User: The target is alkylmercury lyase from Spirochaetales.

Target sequence: MILFQYFCGCPNSSITLANLQSVMRKQHIPDDNLDIVEISSIEQAEREKFSGSPTILIDNIDIYTLEKPVSFSFACRVYNIQGQNTGVLPESFIESRMDEIQQRLREVT

Starting minibinder: GKYRWVWYQGEPEKRRFTLEELKAFVKEFRREYELGMMIINRDEETGEYDVEYAPMTLEEEPEPNQ

Computed backbone of the complex, before any changes:
């Protein structure tokens, strides 16, 4: 189950969502495996442990940190991808981390 | 040239807010900075919020060859 979290007005969210959906199509992942959730308040951000916009979780694992979120944020999130600071998760990064998380799940007996 | 995101300067700043102060801070931070680190934790004893933050800024990249 893939969860895409964002806040309205973050310019990076639509770009990252398009990248995620492109990877899902390439890998034949059905649309109903994706849940798109708007975070619209500080209280919701705290409850959901929202790490900033946008965030992609796979089975509650953040694809950037490879860990479960513990604190929260309500800003446009900084990602460092191959030494470059960006607010956008590119397709290749998303694909690689989806593969990594799937590998970890297979190794858990 | 081209631009890159760099950390503003120095170390991240740390502040403590009530909920209402946090809401105002977040609105201002998001309006002023397109990108940045913001990590929020609630102090359960006081109900106030500890925020660690650092905005990013754009820096023009130098030309690689002249």
């Amino acid at each position: 189950m893939i969860l895409f979290q964002y806040f309205c007005g973050c310019p990076n969210s639509s770009i990252t969502l398009a990248n995620l959906q492109s990877v899902m199509r390439k890998q034949h992942i059905p649309d109903d495996n994706l849940d798109i959730v708007e975070i619209s308040s500080i209280e919701q951000a705290e409850r959901e442990k929202f790490s900033g916009s946008p965030t992609i979780l796979i089975d509650n694992i953040d694809i950037y940190t490879l860990e479960k979120p513990v604190s929260f944020s309500f800003a446009c999130r900084v990602y460092n991808i191959q030494g470059q600071n960006t607010g956008v998760l590119p397709e290749s990064f998303i694909e690689s981390r989806m593969d990594e998380i799937q590998q970890r799940l297979r190794e858990v007996t | 040239g081209k631009y890159r995101w760099v950390w503003y300067q120095g170390e991240p700043e740390k502040r403590r807010f009530t909920l209402e102060e946090l809401k105002a801070f977040v609105k201002e931070f998001r309006r002023e900075y397109e990108l940045g680190m913001m990590i929020i934790n609630r102090d359960e004893e006081t109900g106030e919020y500890d925020v660690e933050y650092a905005p990013m800024t754009l820096e023009e990249e130098p030309e690689p060859n002249q």

All structures and binding effects here are computed predictions, not measurements.

The first candidate makes the binder changes L19S, L22A and L35M. In the helix, Leu19 grazes target Ile42 and Glu43, and Leu22 rests on target Ile42; strand residue Leu35 meets target Cys76, Val78 and Gly87. Is this variant a weaker or stronger partner?

Expert: Far weaker, the prediction suggests, with no reliable bound arrangement. Shortening two leucines may remove useful hydrophobic surface, but their effects can't be separated from L35M. The starting design remains the parent sequence.

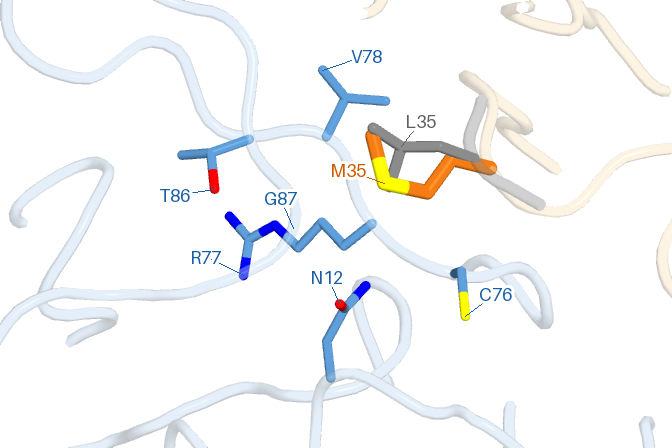
L35M, old side chain gray and new orange, with target residues including Cys76, Val78 and Gly87 in blue. Each close-up shows one of several predicted models, with close polar atoms joined by dashes; the text follows the consensus of the predictions, so the two can differ.

User: Next come I39V and I40Y, on the same strand as Leu35. Ile39 brushes target Ser71 and Phe72; Ile40 lies against target Phe72 and Ser73, sharing a backbone hydrogen bond with the former. Do these changes make the binder stickier?

Expert: No, it is predicted to be much less sticky. Its placement is uncertain, though a bulky tyrosine could disturb the close backbone pairing.

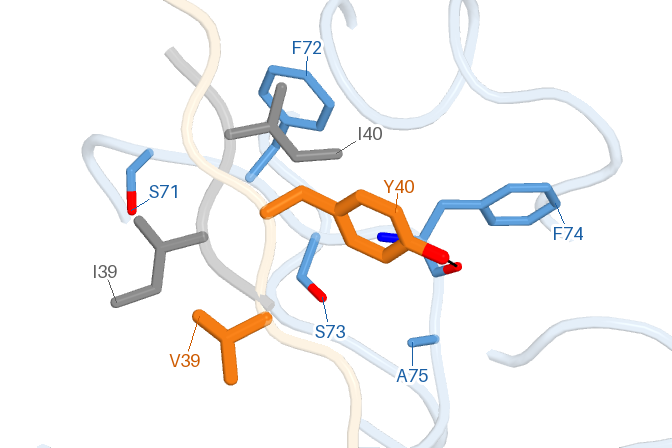
I39V and I40Y beside target Ser71, Phe72 and Ser73.

User: Consider R30I with G36L. Helix residue Arg30 touches target Phe7, and strand residue Gly36 hydrogen-bonds backbone to backbone with target Cys76. I need a binder at least as good as the parent sequence. Does this candidate clear that bar?

Expert: No, it is predicted to fall far short, and no dependable complex emerges. Glycine has no side chain, so leucine may crowd the paired backbones, although this candidate alone can't assign the blame.

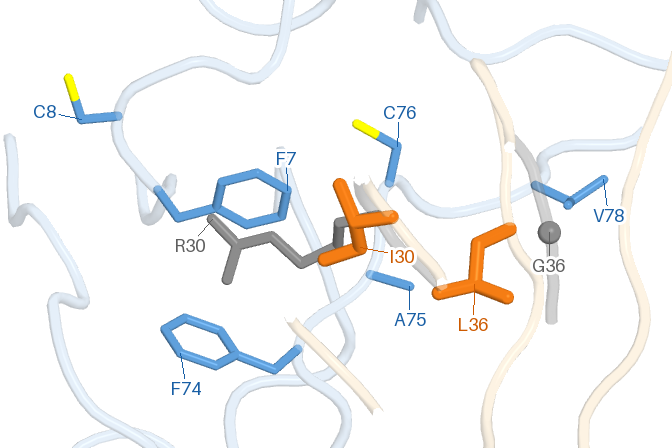
R30I and G36L laid onto the parent's pose, near target Phe7, Phe74 and Cys76.

User: W7M, L35E and I40F all lie in strands. Trp7 and Leu35 both contact target Val78, while Ile40 pairs with target Phe72. Is the combination expected to enhance or reduce affinity?

Expert: It is expected to reduce it sharply, leaving the new contacts unclear. A charge on a hydrophobic patch, the loss of tryptophan's broad ring and extra bulk at binder position 40 could each contribute.

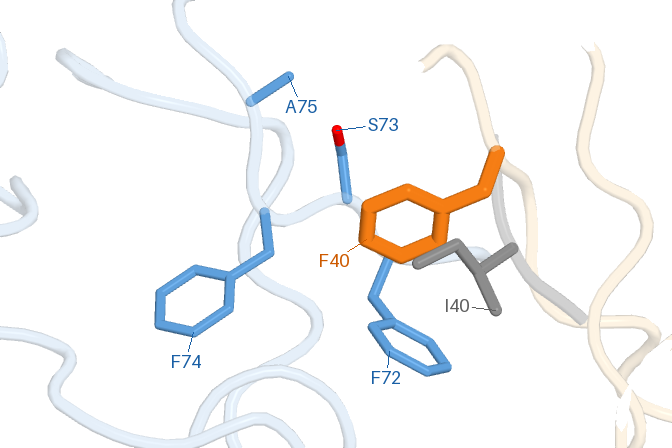
I40F with target Phe72, Ser73 and Phe74.

User: What about V26L and Y49I? Helix residue Val26 nestles against target Ile42 and Phe74. Strand residue Tyr49 hydrogen-bonds to target Glu46 and leans on target Phe72. Is this a weaker or stronger partner?

Expert: Much weaker, as modelled. Binder Leu26 keeps valine's partners, but Ile49 has no steady hold on the target. Losing tyrosine's hydroxyl and ring is the likeliest cause, though the larger leucine may also cost something.

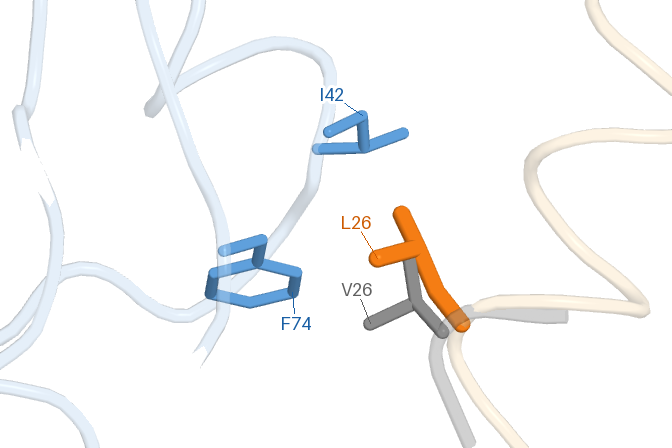
V26L beside target Ile42 and Phe74.

User: The next candidate pairs G10D with R30I. Gly10 sits in a loop without steady target contact, and Arg30 touches target Phe7. Does this make the binder stickier?

Expert: Yes, it is predicted to be stickier, and it becomes the parent sequence. Binder Ile30 reaches both target Phe7 and Phe74, binder Leu35 adds target Thr86, and Asp10 makes no lasting contact. A branched hydrocarbon plausibly suits two aromatic rings better than charged arginine does, though G10D may contribute. This also points to G36L as the problem in the earlier pairing with R30I.

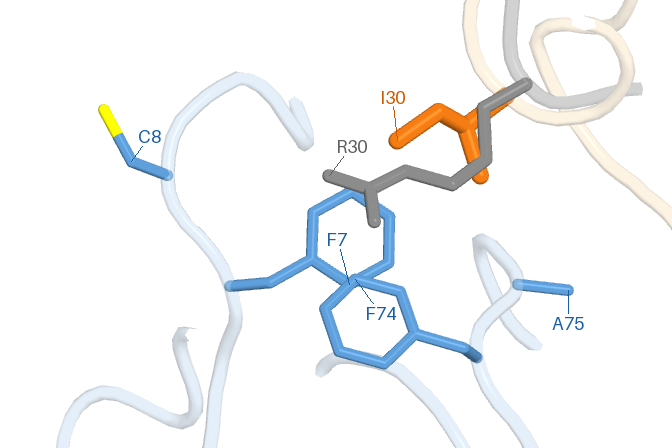
R30I near target Phe7 and Phe74.

User: Now take I39T and E59R, both in strands. Ile39 only skims target Ser71 and Phe72, and Glu59 has no steady target partner. I need something at least as good as the new parent sequence. Does this qualify?

Expert: Yes, it roughly matches it in the prediction. Binder Thr39 skims the same residues and Arg59 stays unengaged, which may explain the tolerance. Neither change is carried forward.

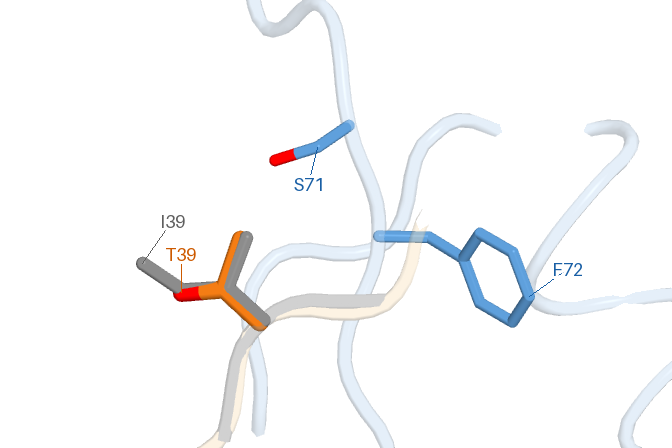
I39T alongside target Ser71 and Phe72.

User: K23E, G36P and M37K come together. Helix residue Lys23 contacts target Ile42 and forms a salt bridge with target Glu43. Gly36 pairs with target Cys76, and Met37 grazes target Val78. Are they expected to enhance or reduce affinity?

Expert: They are expected to reduce it greatly. Without a trustworthy pose, chemistry offers two suspects: glutamate would face a like charge at target Glu43, and proline lacks the backbone NH used in strand pairing.

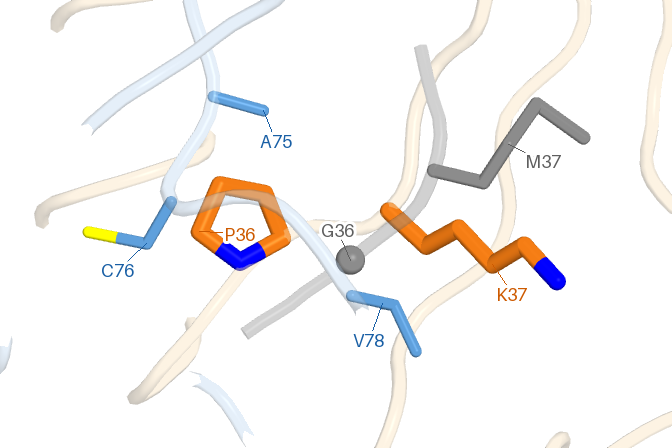
G36P and M37K laid onto the parent's pose, with target Ala75, Cys76 and Val78.

User: Next are W5Y and L35V. Strand residue Trp5 rests on target Asn85 and makes a backbone hydrogen bond to it. Leu35 covers target Cys76, Val78, Thr86 and Gly87. Is this partner weaker or stronger?

Expert: Far weaker, by prediction. Binder Tyr5 touches target Asn85 and Thr86 without the hydrogen bond, and Val35 keeps only target Cys76 and Val78. Valine seems too short to span the patch, though either loss could matter.

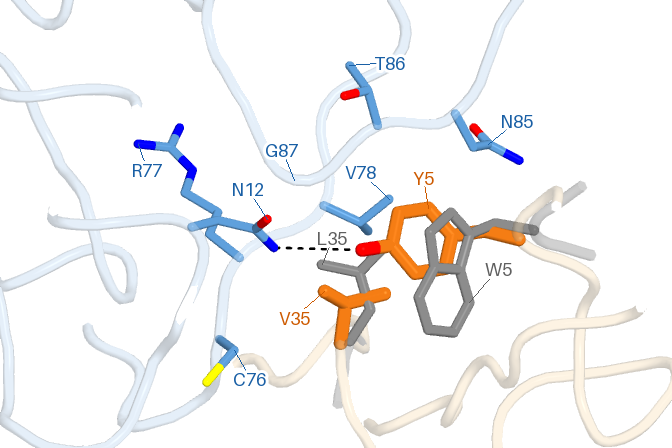
W5Y and L35V among target Cys76, Val78, Asn85 and Thr86.

User: Another candidate has I30H, L35R and M56Q. Ile30 meets target Phe7 and Phe74, Leu35 covers the patch around target Val78, and strand residue Met56 touches target Val78 and Asn85. Does it at least equal the parent sequence?

Expert: No, it is computed to fall well short. Binder His30 keeps target Phe7 and hydrogen-bonds to the backbone of target Phe74. However, binder Arg35 loses target Thr86 and Gly87, binder Gln56 and Trp5 lose target Asn85, and binder Leu19 loses target Ile42. Polar replacements probably suit these largely hydrophobic contacts poorly, despite the new bond.

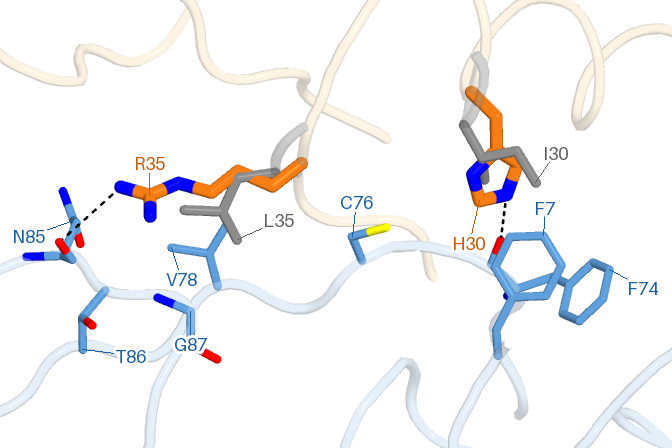
I30H and L35R with target Phe7, Phe74, Cys76 and Val78.

User: How about L35Y with R42L? Leu35 sits on the target's Val78 patch, while Arg42, farther along the binder strand, forms a salt bridge with target Glu46. Is the pair expected to enhance or reduce affinity?

Expert: A large reduction is expected, with no clear docking arrangement. Tyrosine may be too bulky for the patch, and leucine cannot supply the salt bridge.

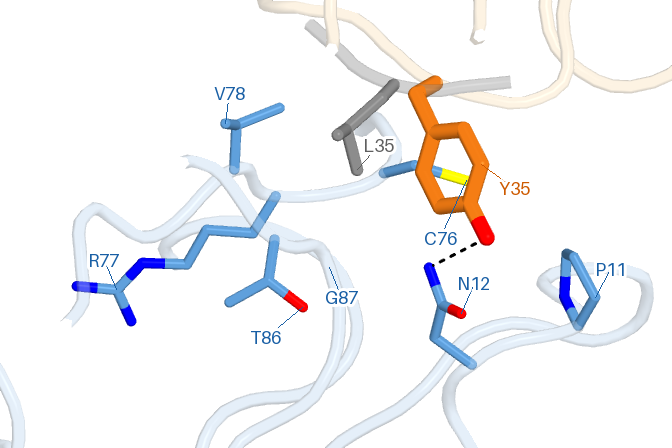
L35Y near target Asn12, Cys76 and Val78.

User: Consider I30W and Y49L. Ile30 lies against target Phe7 and Phe74, and Tyr49 engages target Glu46 and Phe72. Is this a weaker or stronger partner?

Expert: Much weaker, it appears from the prediction. Binder Trp30 merely brushes target Cys76, and Leu49 grazes target Phe72 with no bond to target Glu46. Binder Trp5 also loses its hydrogen bond, and Leu35 its contact with target Thr86. Tryptophan may not fit, and tyrosine's dual role again seems hard to replace.

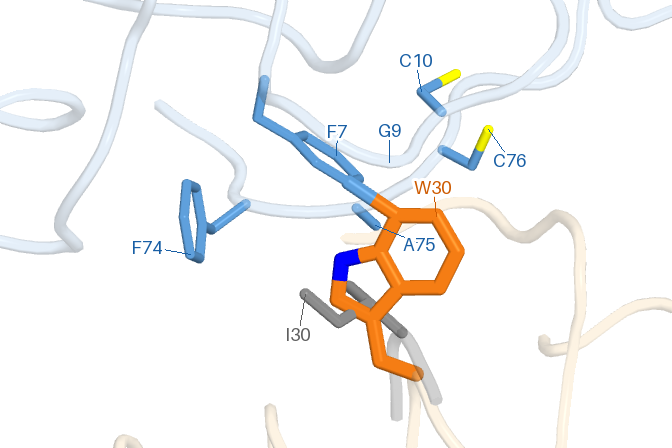
I30W with target Phe7, Phe74 and Cys76.

User: Next come V26M and I40L. Val26 contacts target Ile42 and Phe74, and Ile40 contacts target Phe72 and Ser73. Do they make the binder stickier?

Expert: No, far less sticky in the prediction, with no reliable contacts to explain why. Both changes stay hydrophobic, so shape may matter: methionine is longer than valine, and leucine favors strands less than isoleucine does.

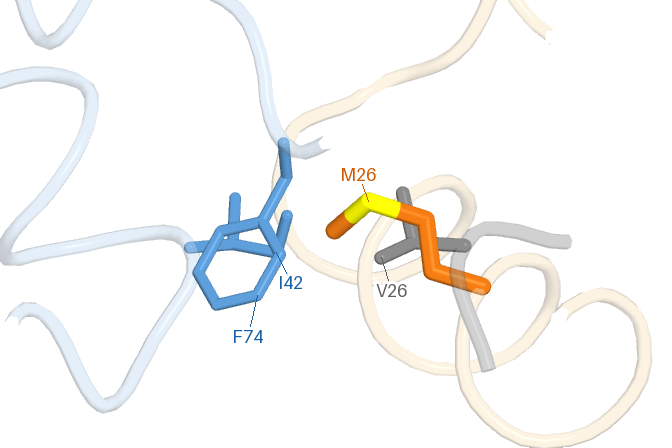
V26M laid onto the parent's pose, beside target Ile42 and Phe74.

User: This candidate combines L35E and N41Q. Leu35 covers the target's Val78 patch, while strand residue Asn41 hardly reaches target Ser71. I need it to match the parent sequence or better. Does it?

Expert: No, it is predicted to fall far below, and its position on the target is unresolved. Burying glutamate's charge is the likelier problem, though N41Q isn't ruled out.

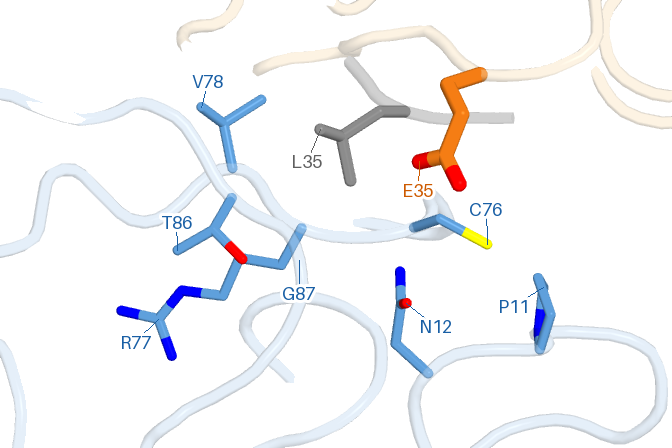
L35E laid onto the parent's pose, near target Cys76, Val78 and Thr86.

User: Take K23N, I40H and N41H. Lys23 bridges to target Glu43, Ile40 pairs with target Phe72, and Asn41 skims target Ser71. Are they expected to enhance or reduce affinity?

Expert: They are expected to reduce it heavily, and no convincing complex emerges. Asparagine lacks the charge for the salt bridge, and histidine may fit poorly where isoleucine sat.

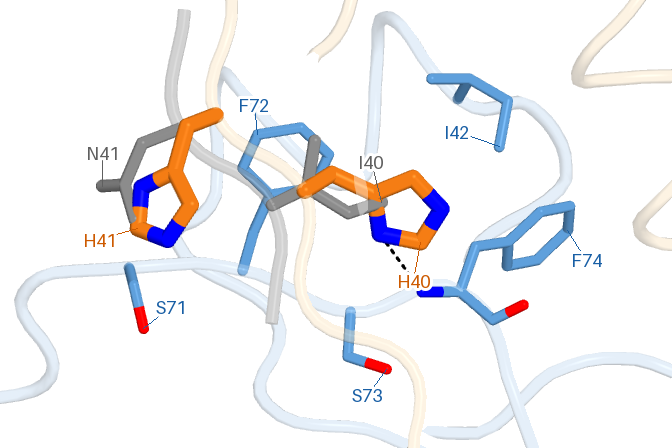
I40H and N41H beside target Ser71, Phe72 and Ser73.

User: What about M56L, E59R and E63V? Met56 touches target Val78 and Asn85, while Glu59 in the same strand and Glu63 in a loop have no steady target contacts. Is the binder stickier with these?

Expert: Yes, it is predicted to be stickier, and it becomes the parent sequence. Binder Leu56 keeps methionine's partners, while Arg59 and Val63 stay unengaged. Binder Trp7 takes over Trp5's packing and backbone hydrogen bond with target Asn85, and binder Leu19 loses target Ile42. Less flexible leucine or reduced negative charge might help, but the contacts don't settle which change matters.

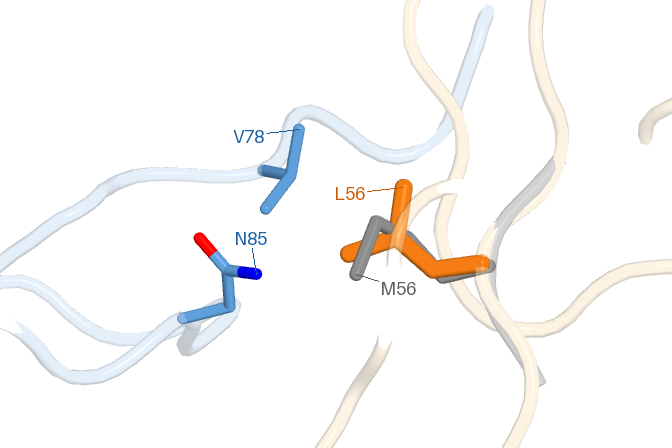
M56L with target Val78 and Asn85.

User: Which design is best overall?

Expert: That last candidate, carrying G10D, R30I, M56L, E59R and E63V. It is predicted to bind far better than the start, with a confidently modelled interface.

Final sequence: GKYRWVWYQDEPEKRRFTLEELKAFVKEFIREYELGMMIINRDEETGEYDVEYAPLTLREEPVPNQ

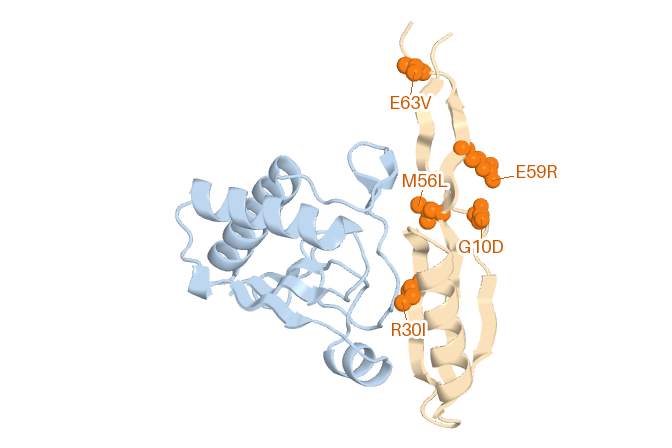
The final complex, target pale blue and binder pale orange, with side chains that differ from the start as orange spheres.

User: What does this target want from a binder?

Expert: The predictions favor a binder strand whose Gly36, Met38 and Ile40 make backbone hydrogen bonds to target Cys76, Ser73 and Phe72. Around it they favor moderately sized hydrophobic side chains: Leu22 and Val26 on target Ile42, Ile30 on target Phe7 and Phe74, Leu35 on target Cys76, Thr86 and Gly87, and Leu56 on target Val78. Binder Lys23 and Arg42 supply positive charges for target Glu43 and Glu46, Tyr49 offers a hydroxyl to target Glu46 and a ring to target Phe72, and Trp7 holds target Asn85.

They disfavor replacing binder Gly36, reshaping Val26 or Ile40, charging or resizing Leu35, putting large rings at position 30, and losing Tyr49 or the salt bridges. Every candidate combines changes, so these preferences for individual positions remain inferences.